The target is an HTH araC/xylS-type domain-containing protein from Niastella, shown here as a sequence that may be one domain of it. The binder is a nanobody, a single-domain antibody fragment of 118 residues. Numbering runs sequentially along each chain as shown.

Target sequence: MNDIQFSREDVQLFHAIRGKVEKEFKEKLPYTSLVRTFCVNDHELRHGFVHFFGQTIRDYQEELRMQYACELMQANPGMSMQEVAFEAGYNERSTFYRAFSRLRRMTPGEWKRRNIKSK

Starting binder sequence: QVQLVETGGGLVQPGGSLKLSCAASGSILNLYMMGWYRQAPGKQRELVATMYPKGGTFSEDSVKGRFTISRDNAKNTVYLQMNSLKPEDTAVYYCNARGLLPGRSEYWGQGTQVTVSS

Predicted structure:
């Protein structure tokens, strides 16, 4: 098995791309903007990110949003699901519920009940 | 919680070779960036090599061509093959695992001493 050896330049580039996603995960991050910002083409952007990090940029972004939603619910048990969805970067509660259920395999309310009740 | 245990350090003459092992608890190698770091006396800890989840690697310039990071997923173990060792490679070598998901956990092993001396 001859694994790919990454150049220092590619390591720096893809860690910078991941850093931007981590900083701006609540915002729309169109691939055209990332392509322009990092001076890569769409193929390099999408395939490189998966080669480095084992998941797509969109999946990583959505995971960041779900982790943040979970943190909000833990720190602010009284926050409504509409507010949690908005703070996590979703315009609609239904879109948030679908993403959360897909990524956590339960509804946000069920997750909150399991993870915020007494230890 | 992930536990990392480094083995394989020791005393070796310049030009010699050692193979370090980092055994991880549980099946984590496809979920974590695995790294080897080293810290020489009086210096800051520095990256030596990284293994990415899909098997790609990176090695720092000071060790490129001499050190090779590899893994055995069945044994949940990452290796550092160290060839053509030099006195400046003398350090405590640490294994590191850093999760890829948001809020990522980072784990360190206890370290293993490598001493290169005539």
């Amino acid at each position: 098995m001859n694994d790919i050896q990454f150049s220092r330049e590619d390591v720096q580039l893809f860690h910078a791309i991941r850093g931007k996603v981590e900083k701006e995960f609540k915002e729309k991050l169109p691939y055209t903007s990332l392509v322009r910002t990092f001076c890569v083409n769409d193929h390099e952007l999408r395939h490189g990110f998966v080669h480095f990090f084992g998941q797509t940029i969109r999946d990583y972004q959505e995971e960041l949003r779900m982790q943040y939603a979970c943190e909000l619910m833990q720190a602010n048990p009284g926050m409504s699901m509409q507010e949690v969805a908005f703070e996590a970067g979703y315009n609609e509660r239904s879109t948030f519920y679908r993403a959360f259920s897909r990524l956590r395999r339960m509804t946000p309310g069920e997750w909150k009940r399991r993870n915020i009740k007494s230890k | 919680q992930v536990q990392l245990v480094e083995t394989g350090g020791g005393l070796v003459q310049p030009g010699g070779s050692l193979k370090l092992s980092c055994a991880a608890s549980g099946s984590i190698l496809n979920l974590y960036m695995m790294g080897w770091y080293r810290q020489a006396p009086g210096k800051q800890r520095e990256l030596v090599a990284t293994m990415y989840p899909k098997g790609g690697t990176f090695s720092e310039d000071s060790v490129k061509g001499r050190f090779t990071i590899s893994r055995d997923n069945a044994k949940n173990t990452v290796y550092l093959q160290m060839n053509s060792l030099k006195p400046e490679d003398t350090a405590v070598y640490y294994c590191n695992a850093r999760g890829l998901l948001p809020g990522r956990s980072e784990y360190w092993g206890q370290g293993t001493q490598v001493t290169v001396s005539s």

The binding effects and structures described here were all calculated; none was measured in a laboratory.

The modelled site combined greasy and charged surfaces. Target helices supplied Arg8, Val11, His15, Arg18, Glu22, Phe52, Phe53, Tyr60, Glu63 and Leu64, and nearby loops added Ile4, Phe6 and Ser7. In the starting binder, Met33 of CDR1 lay against target His15. In CDR2, Tyr52 contacted target Phe6, His15 and Phe52 and hydrogen-bonded to His15, while Phe58 covered Ser7, Arg8 and Val11. The backbone of Thr57 paired with that of target Ile4 and Phe6, and framework residues Glu60 and Asp61 formed salt bridges with target Arg8. In CDR3, Leu100 met target Phe53, Leu101 met Glu63, and Pro102 met Tyr60, Glu63 and Leu64. Binder Arg104 sat near target Arg18, two like charges close together.

Each variant below was built on the parent sequence, meaning the best design at that point.

## Variant 1: p.Gly56Thr+p.Phe58Tyr

Both substitutions fell in CDR2. Gly56 only grazed target Ile4 and Phe6, whereas Phe58 packed against Ser7, Arg8 and Val11. For the binder in complex with the target, the p.Gly56Thr+p.Phe58Tyr variant was predicted to be a strongly affinity-reducing change, and the parent sequence was retained. The model placed the variant without confidence, so no new contacts can be read. Added bulk at 56 or a polar hydroxyl at 58 may have been unwelcome; the pair does not say which.

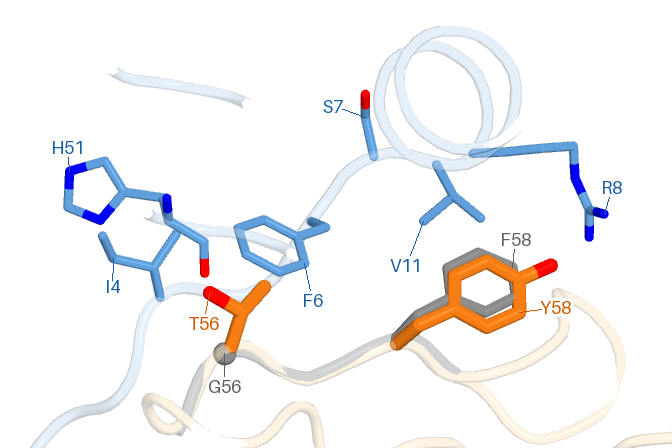
Close-up of p.Gly56Thr+p.Phe58Tyr laid onto the earlier pose, with old side chains gray, new ones orange, and target residues including Ile4, Phe6, Arg8 and Val11 blue. Dashes in these pictures mark polar contacts in a single prediction; the text follows the consensus of the predictions, so the two can differ.

## Variant 2: p.Phe58Thr+p.Leu101Lys

Phe58 was again exchanged, now for a small polar residue, together with Leu101 of CDR3, which lay against target Glu63. Binding of the target by this binder after p.Phe58Thr+p.Leu101Lys was predicted to deteriorate sharply, so the parent sequence stood. No reliable placement was obtained. The likely cost was the loss of greasy surface at one or both positions, even though lysine's charge is opposite to that of Glu63.

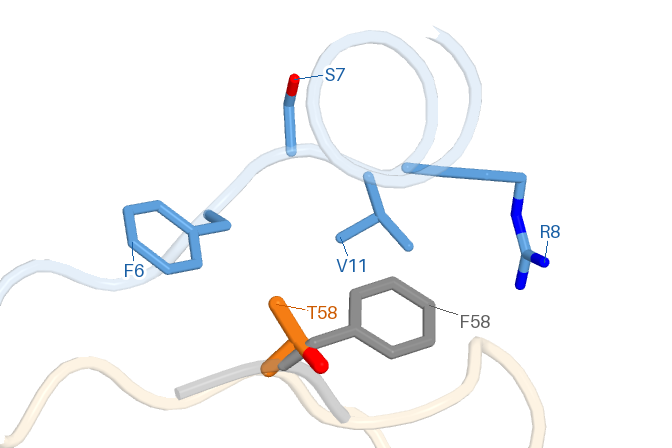
Close-up of p.Phe58Thr laid onto the earlier pose, with target Phe6, Ser7, Arg8 and Val11.

## Variant 3: p.Gly55Pro+p.Arg104Lys

Gly55, in CDR2, brushed target Ile4. Arg104, in CDR3, faced the like charge of target Arg18, and lysine would preserve that charge. According to the structural model, p.Gly55Pro+p.Arg104Lys was predicted to decrease binding to the target greatly, and neither substitution was carried forward. The new contacts could not be assigned with confidence. Proline is far more rigid than glycine, which may have disturbed the loop, though the paired change leaves this uncertain.

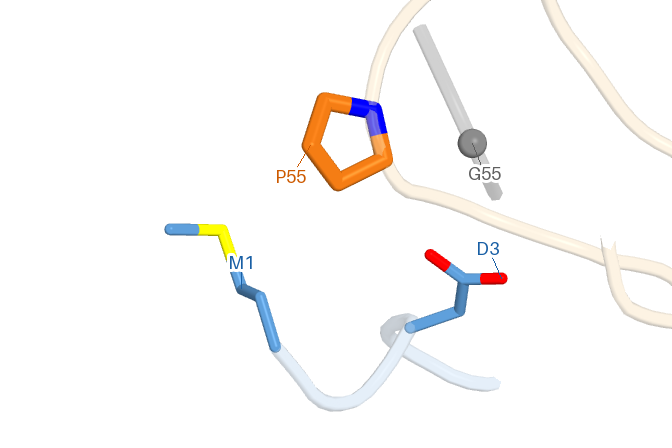
Close-up of p.Gly55Pro, with target Met1 and Asp3.

## Variant 4: p.Met33Arg+p.Arg104His

Met33 of CDR1 packed against target His15, and Arg104 remained close to Arg18. For the binder in complex with the target, the p.Met33Arg+p.Arg104His variant was predicted to be a strongly affinity-reducing change; the parent sequence was unchanged. The model gave no dependable view of either new side chain. One plausible cause is the charged arginine at 33, where an uncharged, greasy side chain had packed.

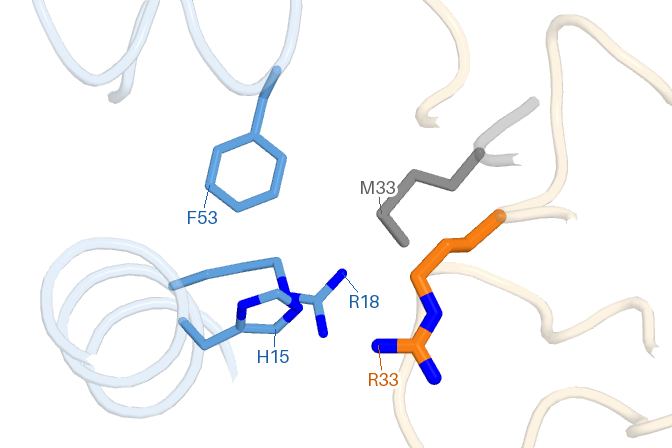
Close-up of p.Met33Arg, with target His15, Arg18 and Phe53.

## Variant 5: p.Met33Gln+p.Gly55Tyr

Here Met33, still against target His15, became a polar amide, and Gly55, which scarcely met Ile4, gained a large aromatic ring. Binding of the target by this binder after p.Met33Gln+p.Gly55Tyr was predicted to deteriorate sharply, and the parent sequence was kept. The predicted arrangement was too uncertain to interpret in detail. Tyrosine's bulk may have been difficult to accommodate at 55, but the effect of Gln33 was not separated from it.

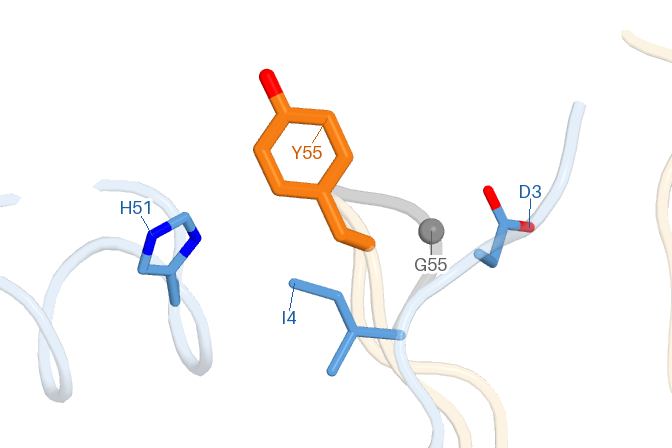
Close-up of p.Gly55Tyr laid onto the earlier pose, with target Asp3, Ile4 and His51.

## Variant 6: p.Pro53Ala+p.Arg104His

Pro53 of CDR2 lightly touched target Phe52 and Phe53, while Arg104 faced Arg18. According to the structural model, p.Pro53Ala+p.Arg104His was predicted to increase binding to the target, and both substitutions entered the parent sequence. Ala53 formed a backbone-to-backbone hydrogen bond with Phe52 and packed on Phe53; His104 made no steady contact. Lys54 gained a backbone pairing with His51, although Met33 lost His15 and Leu101 lost Glu63. Alanine's less constrained backbone may have helped, as may the removal of arginine's charge near Arg18.

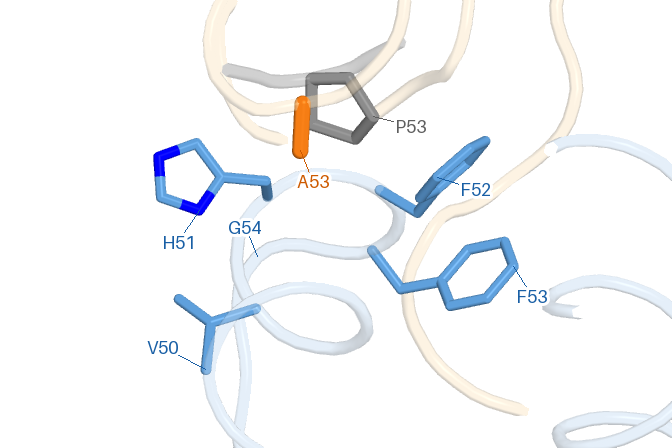
Close-up of p.Pro53Ala, with target Val50, His51, Phe52, Phe53 and Gly54.

## Variant 7: p.Tyr52Gln+p.Pro102Arg

In the new parent, Tyr52 packed on target Phe6, Val11, His15 and Phe52 and hydrogen-bonded to His15. Pro102 lay against Tyr60, Glu63 and Leu64, and its backbone bonded to Gln67. For the binder in complex with the target, the p.Tyr52Gln+p.Pro102Arg variant was predicted to be a strongly affinity-reducing change and was not adopted. Its placement was unreliable. Replacing an aromatic ring with a polar amide probably sacrificed packing at 52, though Arg102 could also have contributed.

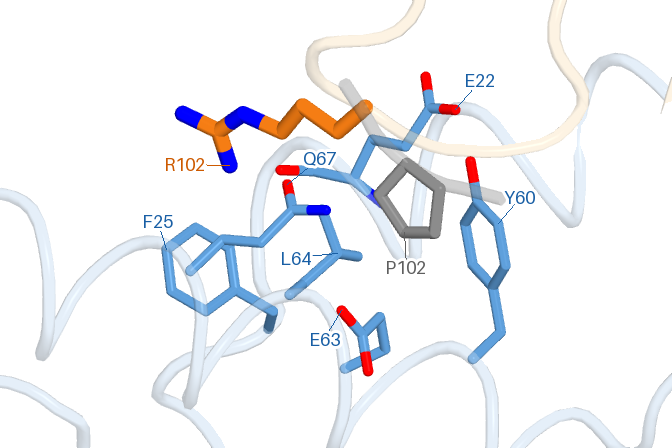
Close-up of p.Pro102Arg laid onto the earlier pose, with target Glu22, Phe25, Tyr60, Glu63, Leu64 and Gln67.

## Variant 8: p.Gly103Ser+p.Ser105Gly

These CDR3 substitutions flanked His104. Gly103 just reached target Gln67, and Ser105 had no steady target contact. Binding of the target by this binder after p.Gly103Ser+p.Ser105Gly was predicted to improve, and both changes joined the parent sequence. Ser103 lightly touched Glu63 and Gln67, Gly105 remained without a steady contact, and the backbone bond from Pro102 to Gln67 disappeared. These contacts do not account for the gain.

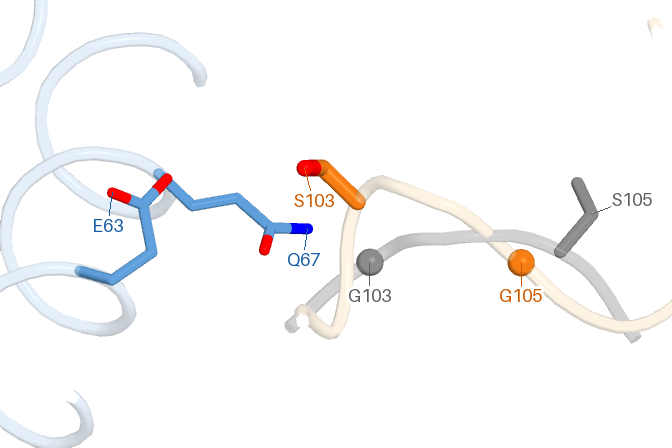
Close-up of p.Gly103Ser+p.Ser105Gly, with target Glu63 and Gln67.

## Variant 9: p.Met33Ala+p.Lys54Met

Met33 now packed on target Phe53. Lys54, in CDR2, lay along Val50 and His51 and paired with the backbone of His51. According to the structural model, p.Met33Ala+p.Lys54Met was predicted to decrease binding to the target, and the parent sequence was retained. Ala33 had no steady contact; Met54 kept both its links to His51 but lost Val50. Reduced side-chain contact is a reasonable explanation, without showing which substitution mattered more.

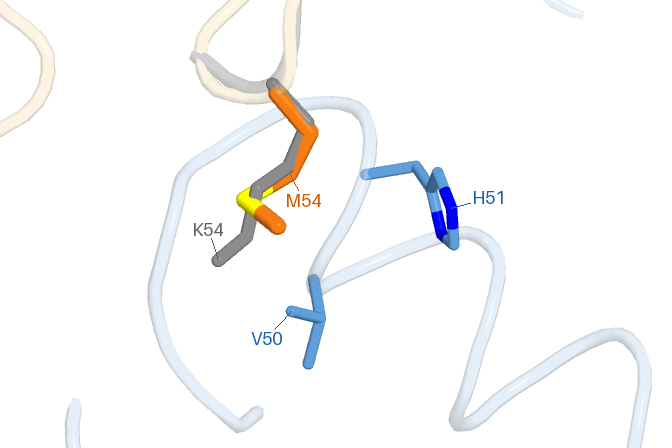
Close-up of p.Lys54Met, with target Val50 and His51.

## Variant 10: p.Leu29Ser+p.Met33Ala

Both positions belong to CDR1. Leu29 had no steady target contact, while Met33 packed on Phe53. For the binder in complex with the target, the p.Leu29Ser+p.Met33Ala variant was predicted to be an affinity-enhancing change, and both substitutions were carried forward. Neither new residue held a steady contact, but neighboring Tyr32 now hydrogen-bonded to His15 and packed on His15 and Arg18. That gain may have outweighed the losses, which included the Tyr52 hydrogen bond to His15. The separate contributions remain unknown.

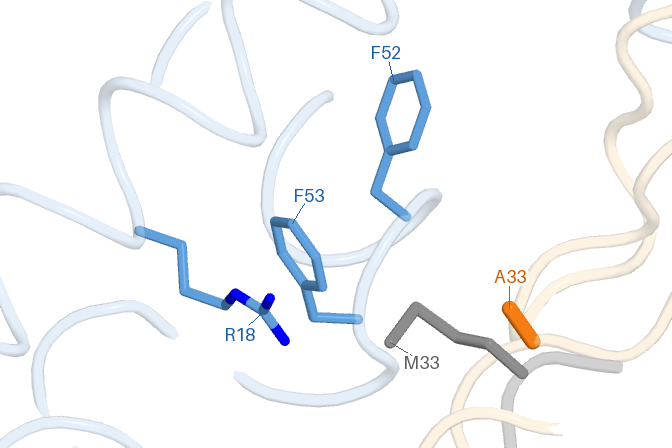
Close-up of p.Met33Ala, with target Arg18, Phe52 and Phe53.

## Variant 11: p.Tyr32Leu+p.Phe58Gly

Tyr32 now hydrogen-bonded to target His15 and packed on His15, Arg18 and Phe53. Phe58 still covered Ser7, Arg8 and Val11. Binding of the target by this binder after p.Tyr32Leu+p.Phe58Gly was predicted to deteriorate sharply, leaving the parent sequence in place. The modelled pose was not trustworthy enough to assign contacts. Two aromatic rings had been removed, a likely loss of packing that cannot be divided between them.

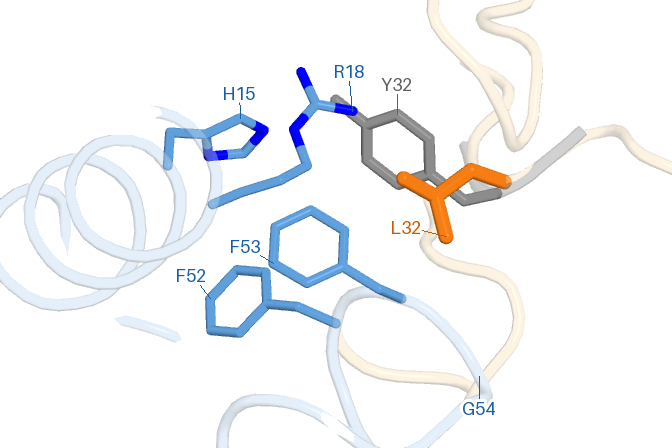
Close-up of p.Tyr32Leu laid onto the earlier pose, with target His15, Arg18, Phe52, Phe53 and Gly54.

## Variant 12: p.Phe58Trp+p.Gly99Asp

Phe58, packed on target Ser7, Arg8 and Val11, received a larger aromatic replacement. Gly99 of CDR3, which skimmed Arg18, received a negative charge. According to the structural model, p.Phe58Trp+p.Gly99Asp was predicted to decrease binding to the target, and the parent sequence was kept. Trp58 retained Arg8 and Val11 but lost Ser7, and Asp99 still barely met Arg18. Leu101 lost its packing on Tyr60, Glu63 and Leu64, which probably contributed to the decline.

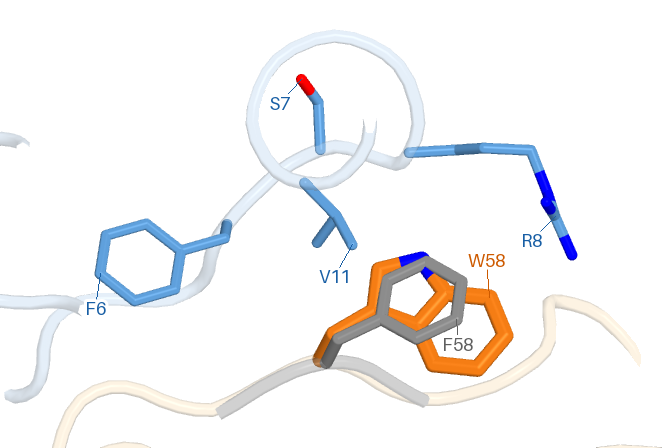
Close-up of p.Phe58Trp, with target Phe6, Ser7, Arg8 and Val11.

## Variant 13: p.Tyr52Trp+p.Leu101Asp

Tyr52 packed on target Phe6, Val11, His15 and Phe52; Leu101 packed on Tyr60, Glu63 and Leu64. For the binder in complex with the target, the p.Tyr52Trp+p.Leu101Asp variant was predicted to be a strongly affinity-reducing change, so neither substitution was adopted. The new contacts could not be resolved confidently. Aspartate would replace a greasy side chain with a negative charge near Glu63, a plausible penalty, while the effect of Trp52 remains unisolated.

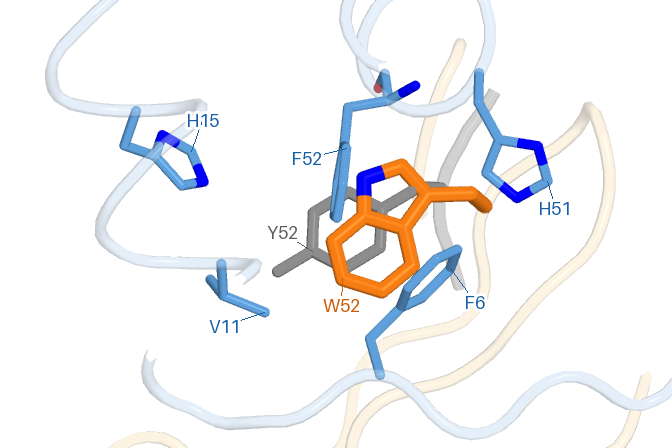
Close-up of p.Tyr52Trp, with target Phe6, Val11, His15, His51 and Phe52.

## Variant 14: p.Ala53Leu+p.Lys54Tyr

Ala53 paired through its backbone with Phe52 and packed on Phe53. Lys54 packed on Val50 and His51 and shared a backbone bond with His51. Binding of the target by this binder after p.Ala53Leu+p.Lys54Tyr was predicted to deteriorate, and the parent sequence was retained. Leu53 only skimmed Phe53 and Gly54. Tyr54 packed on Val50 and Gly54, and its side chain hydrogen-bonded to the Gly54 backbone. The larger side chains may have displaced the loop from its earlier backbone pairings.

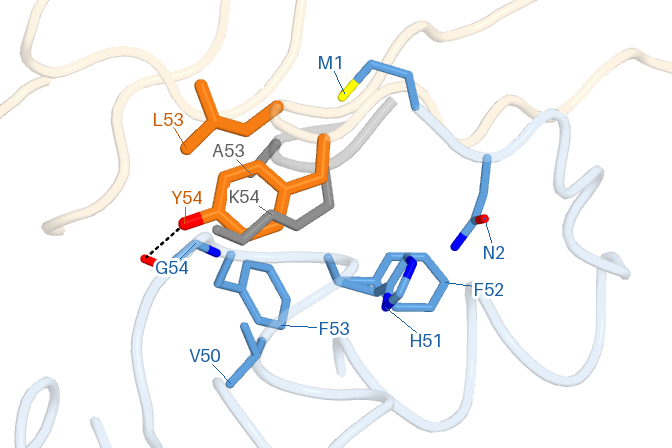
Close-up of p.Ala53Leu+p.Lys54Tyr, with target Val50, His51, Phe52, Phe53 and Gly54 among the residues drawn.

## Variant 15: p.Tyr32Glu+p.Thr57His

Tyr32 engaged target His15, Arg18 and Phe53, while the backbone of Thr57 paired with Ile4 and Phe6. According to the structural model, p.Tyr32Glu+p.Thr57His was predicted to decrease binding to the target greatly; the parent sequence was unchanged. Glu32 formed a salt bridge with Arg18. His57 kept both backbone bonds and added contacts with Asp3 and Gln5. Nevertheless, Ala53 lost its contacts with Phe52 and Phe53. The new charge pair apparently did not compensate for the lost aromatic and loop contacts.

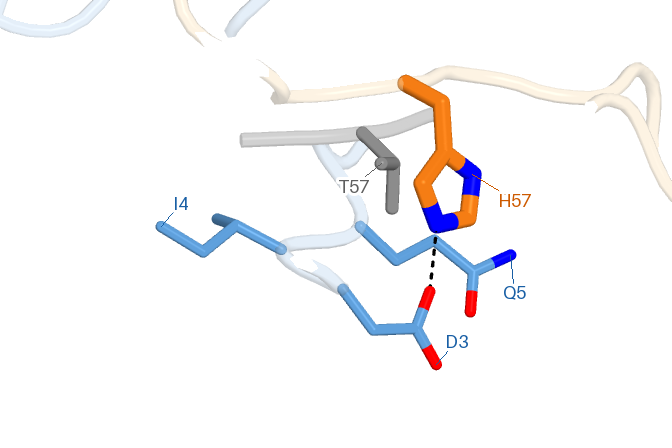
Close-up of p.Thr57His, with target Asp3, Ile4 and Gln5.

## Variant 16: p.Gly56Ala+p.Leu101Lys

Gly56 lightly touched target Ile4 and Phe6, and Leu101 packed on Tyr60, Glu63 and Leu64. For the binder in complex with the target, the p.Gly56Ala+p.Leu101Lys variant was predicted to be a strongly affinity-reducing change and was set aside. Ala56 packed on Phe6, but Lys101 kept only a backbone bond to Tyr60. Leu100 also lost its backbone bonds to Arg18 and Tyr60. Loss of leucine's greasy contacts is a likely factor, with Ala56 not excluded.

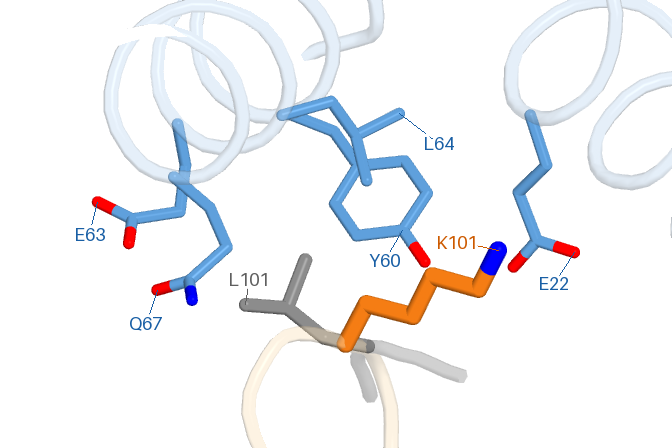
Close-up of p.Leu101Lys, with target Glu22, Tyr60, Glu63, Leu64 and Gln67.

## Variant 17: p.Tyr32Met+p.Gly55Thr

Tyr32 still bonded to target His15 and packed on His15, Arg18 and Phe53; Gly55 brushed Asn2. Binding of the target by this binder after p.Tyr32Met+p.Gly55Thr was predicted to deteriorate sharply, and the parent sequence was kept. Met32 held on to Phe53 alone, while Thr55 grazed Met1, Ile4 and His51. Methionine lacks tyrosine's ring and hydroxyl, consistent with the lost contacts, though Thr55 may also have done harm.

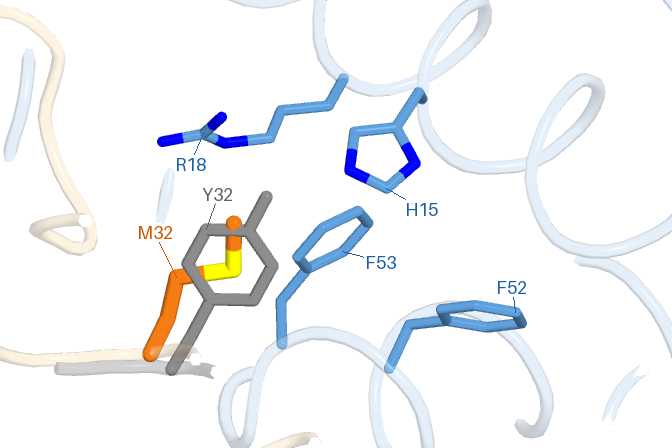
Close-up of p.Tyr32Met, with target His15, Arg18, Phe52 and Phe53.

## Variant 18: p.Ala53Gly+p.Lys54Ala

Ala53 paired with the backbone of target Phe52 and packed on Phe53. Lys54 lay on Val50 and His51, with a backbone bond to His51. According to the structural model, p.Ala53Gly+p.Lys54Ala was predicted to decrease binding to the target greatly, so the parent sequence remained. Gly53 barely met His51 and Phe52, and Ala54 packed only on His51. Trimming both side chains probably removed useful contact, and both backbone pairings were also lost.

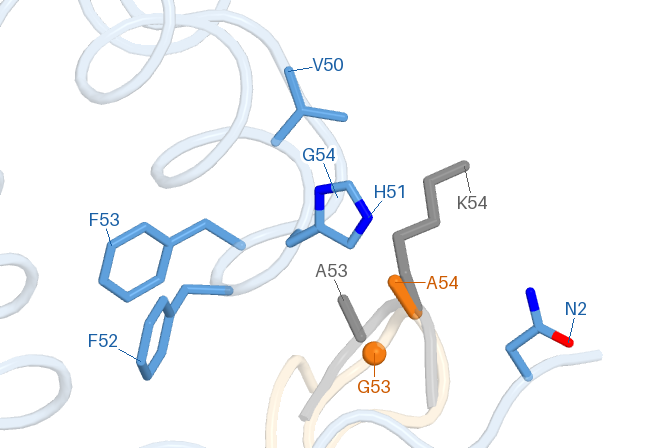
Close-up of p.Ala53Gly+p.Lys54Ala, with target Val50, His51, Phe52, Phe53 and Gly54 among the residues drawn.

## Variant 19: p.Gly56Tyr+p.Pro102Arg

Gly56 remained lightly placed near target Ile4 and Phe6, while Pro102 packed on Glu22 and Leu64. For the binder in complex with the target, the p.Gly56Tyr+p.Pro102Arg variant was predicted to be a strongly affinity-reducing change, and the parent sequence was retained. No confident contacts emerged for either replacement. Both new side chains are much larger than the old ones, which may have hindered the fit despite arginine's opposite charge to Glu22.

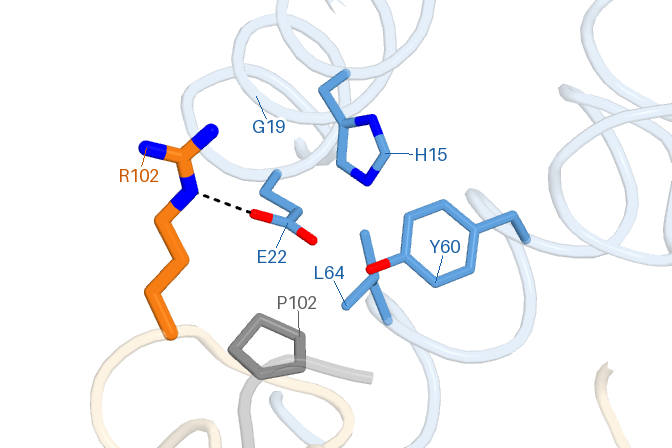
Close-up of p.Pro102Arg, with target His15, Gly19, Glu22, Tyr60 and Leu64.

## The final design

The overall best was the parent sequence established by p.Leu29Ser+p.Met33Ala. It also carried p.Pro53Ala, p.Arg104His, p.Gly103Ser and p.Ser105Gly, and its predicted binding was far stronger than that of the starting binder.

Final binder sequence: QVQLVETGGGLVQPGGSLKLSCAASGSISNLYAMGWYRQAPGKQRELVATMYAKGGTFSEDSVKGRFTISRDNAKNTVYLQMNSLKPEDTAVYYCNARGLLPSHGEYWGQGTQVTVSS

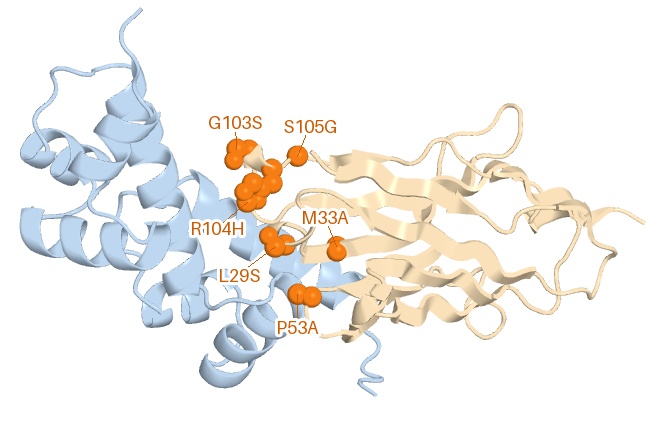
The whole final complex, with the target pale blue, the binder pale orange, and side chains that differ from the start shown as orange spheres.

## What this target wants from a binder

The predictions favored aromatic residues at binder positions 32, 52 and 58. Tyr32 engaged target His15, Arg18 and Phe53; Tyr52 covered Phe6, Val11, His15 and Phe52; and Phe58 packed on Ser7, Arg8 and Val11. Every replacement tried at these positions accompanied a predicted loss, but always beside another substitution, so no single penalty is established.

At 53, small alanine suited the backbone pairing with Phe52, whereas proline, leucine and glycine lacked it in the models. Lys54 combined contact with Val50 and His51, and its methionine, tyrosine and alanine replacements all came with weaker predicted binding. The backbone of Thr57 paired with Ile4 and Phe6, and Glu60 offered a charge opposite to Arg8.

In CDR3, the predictions favored greasy Leu100 and Leu101 near Phe53, Tyr60 and Leu64, and compact Pro102 beside Glu22 and Leu64. Ser103 hydrogen-bonded to Gln67 in the final model. Lysine or aspartate at 101 and arginine at 102 are best avoided on this evidence, even where their charge might seem to suit a nearby glutamate.

Substitutions at Gly55 and Gly56 also accompanied predicted losses, so extra bulk there deserves caution. Alanine at 33 was compatible with the best design, but appeared in both a weaker and a stronger variant. Histidine at 104 likewise had mixed company, although avoiding a positive charge near Arg18 remains a sensible inference.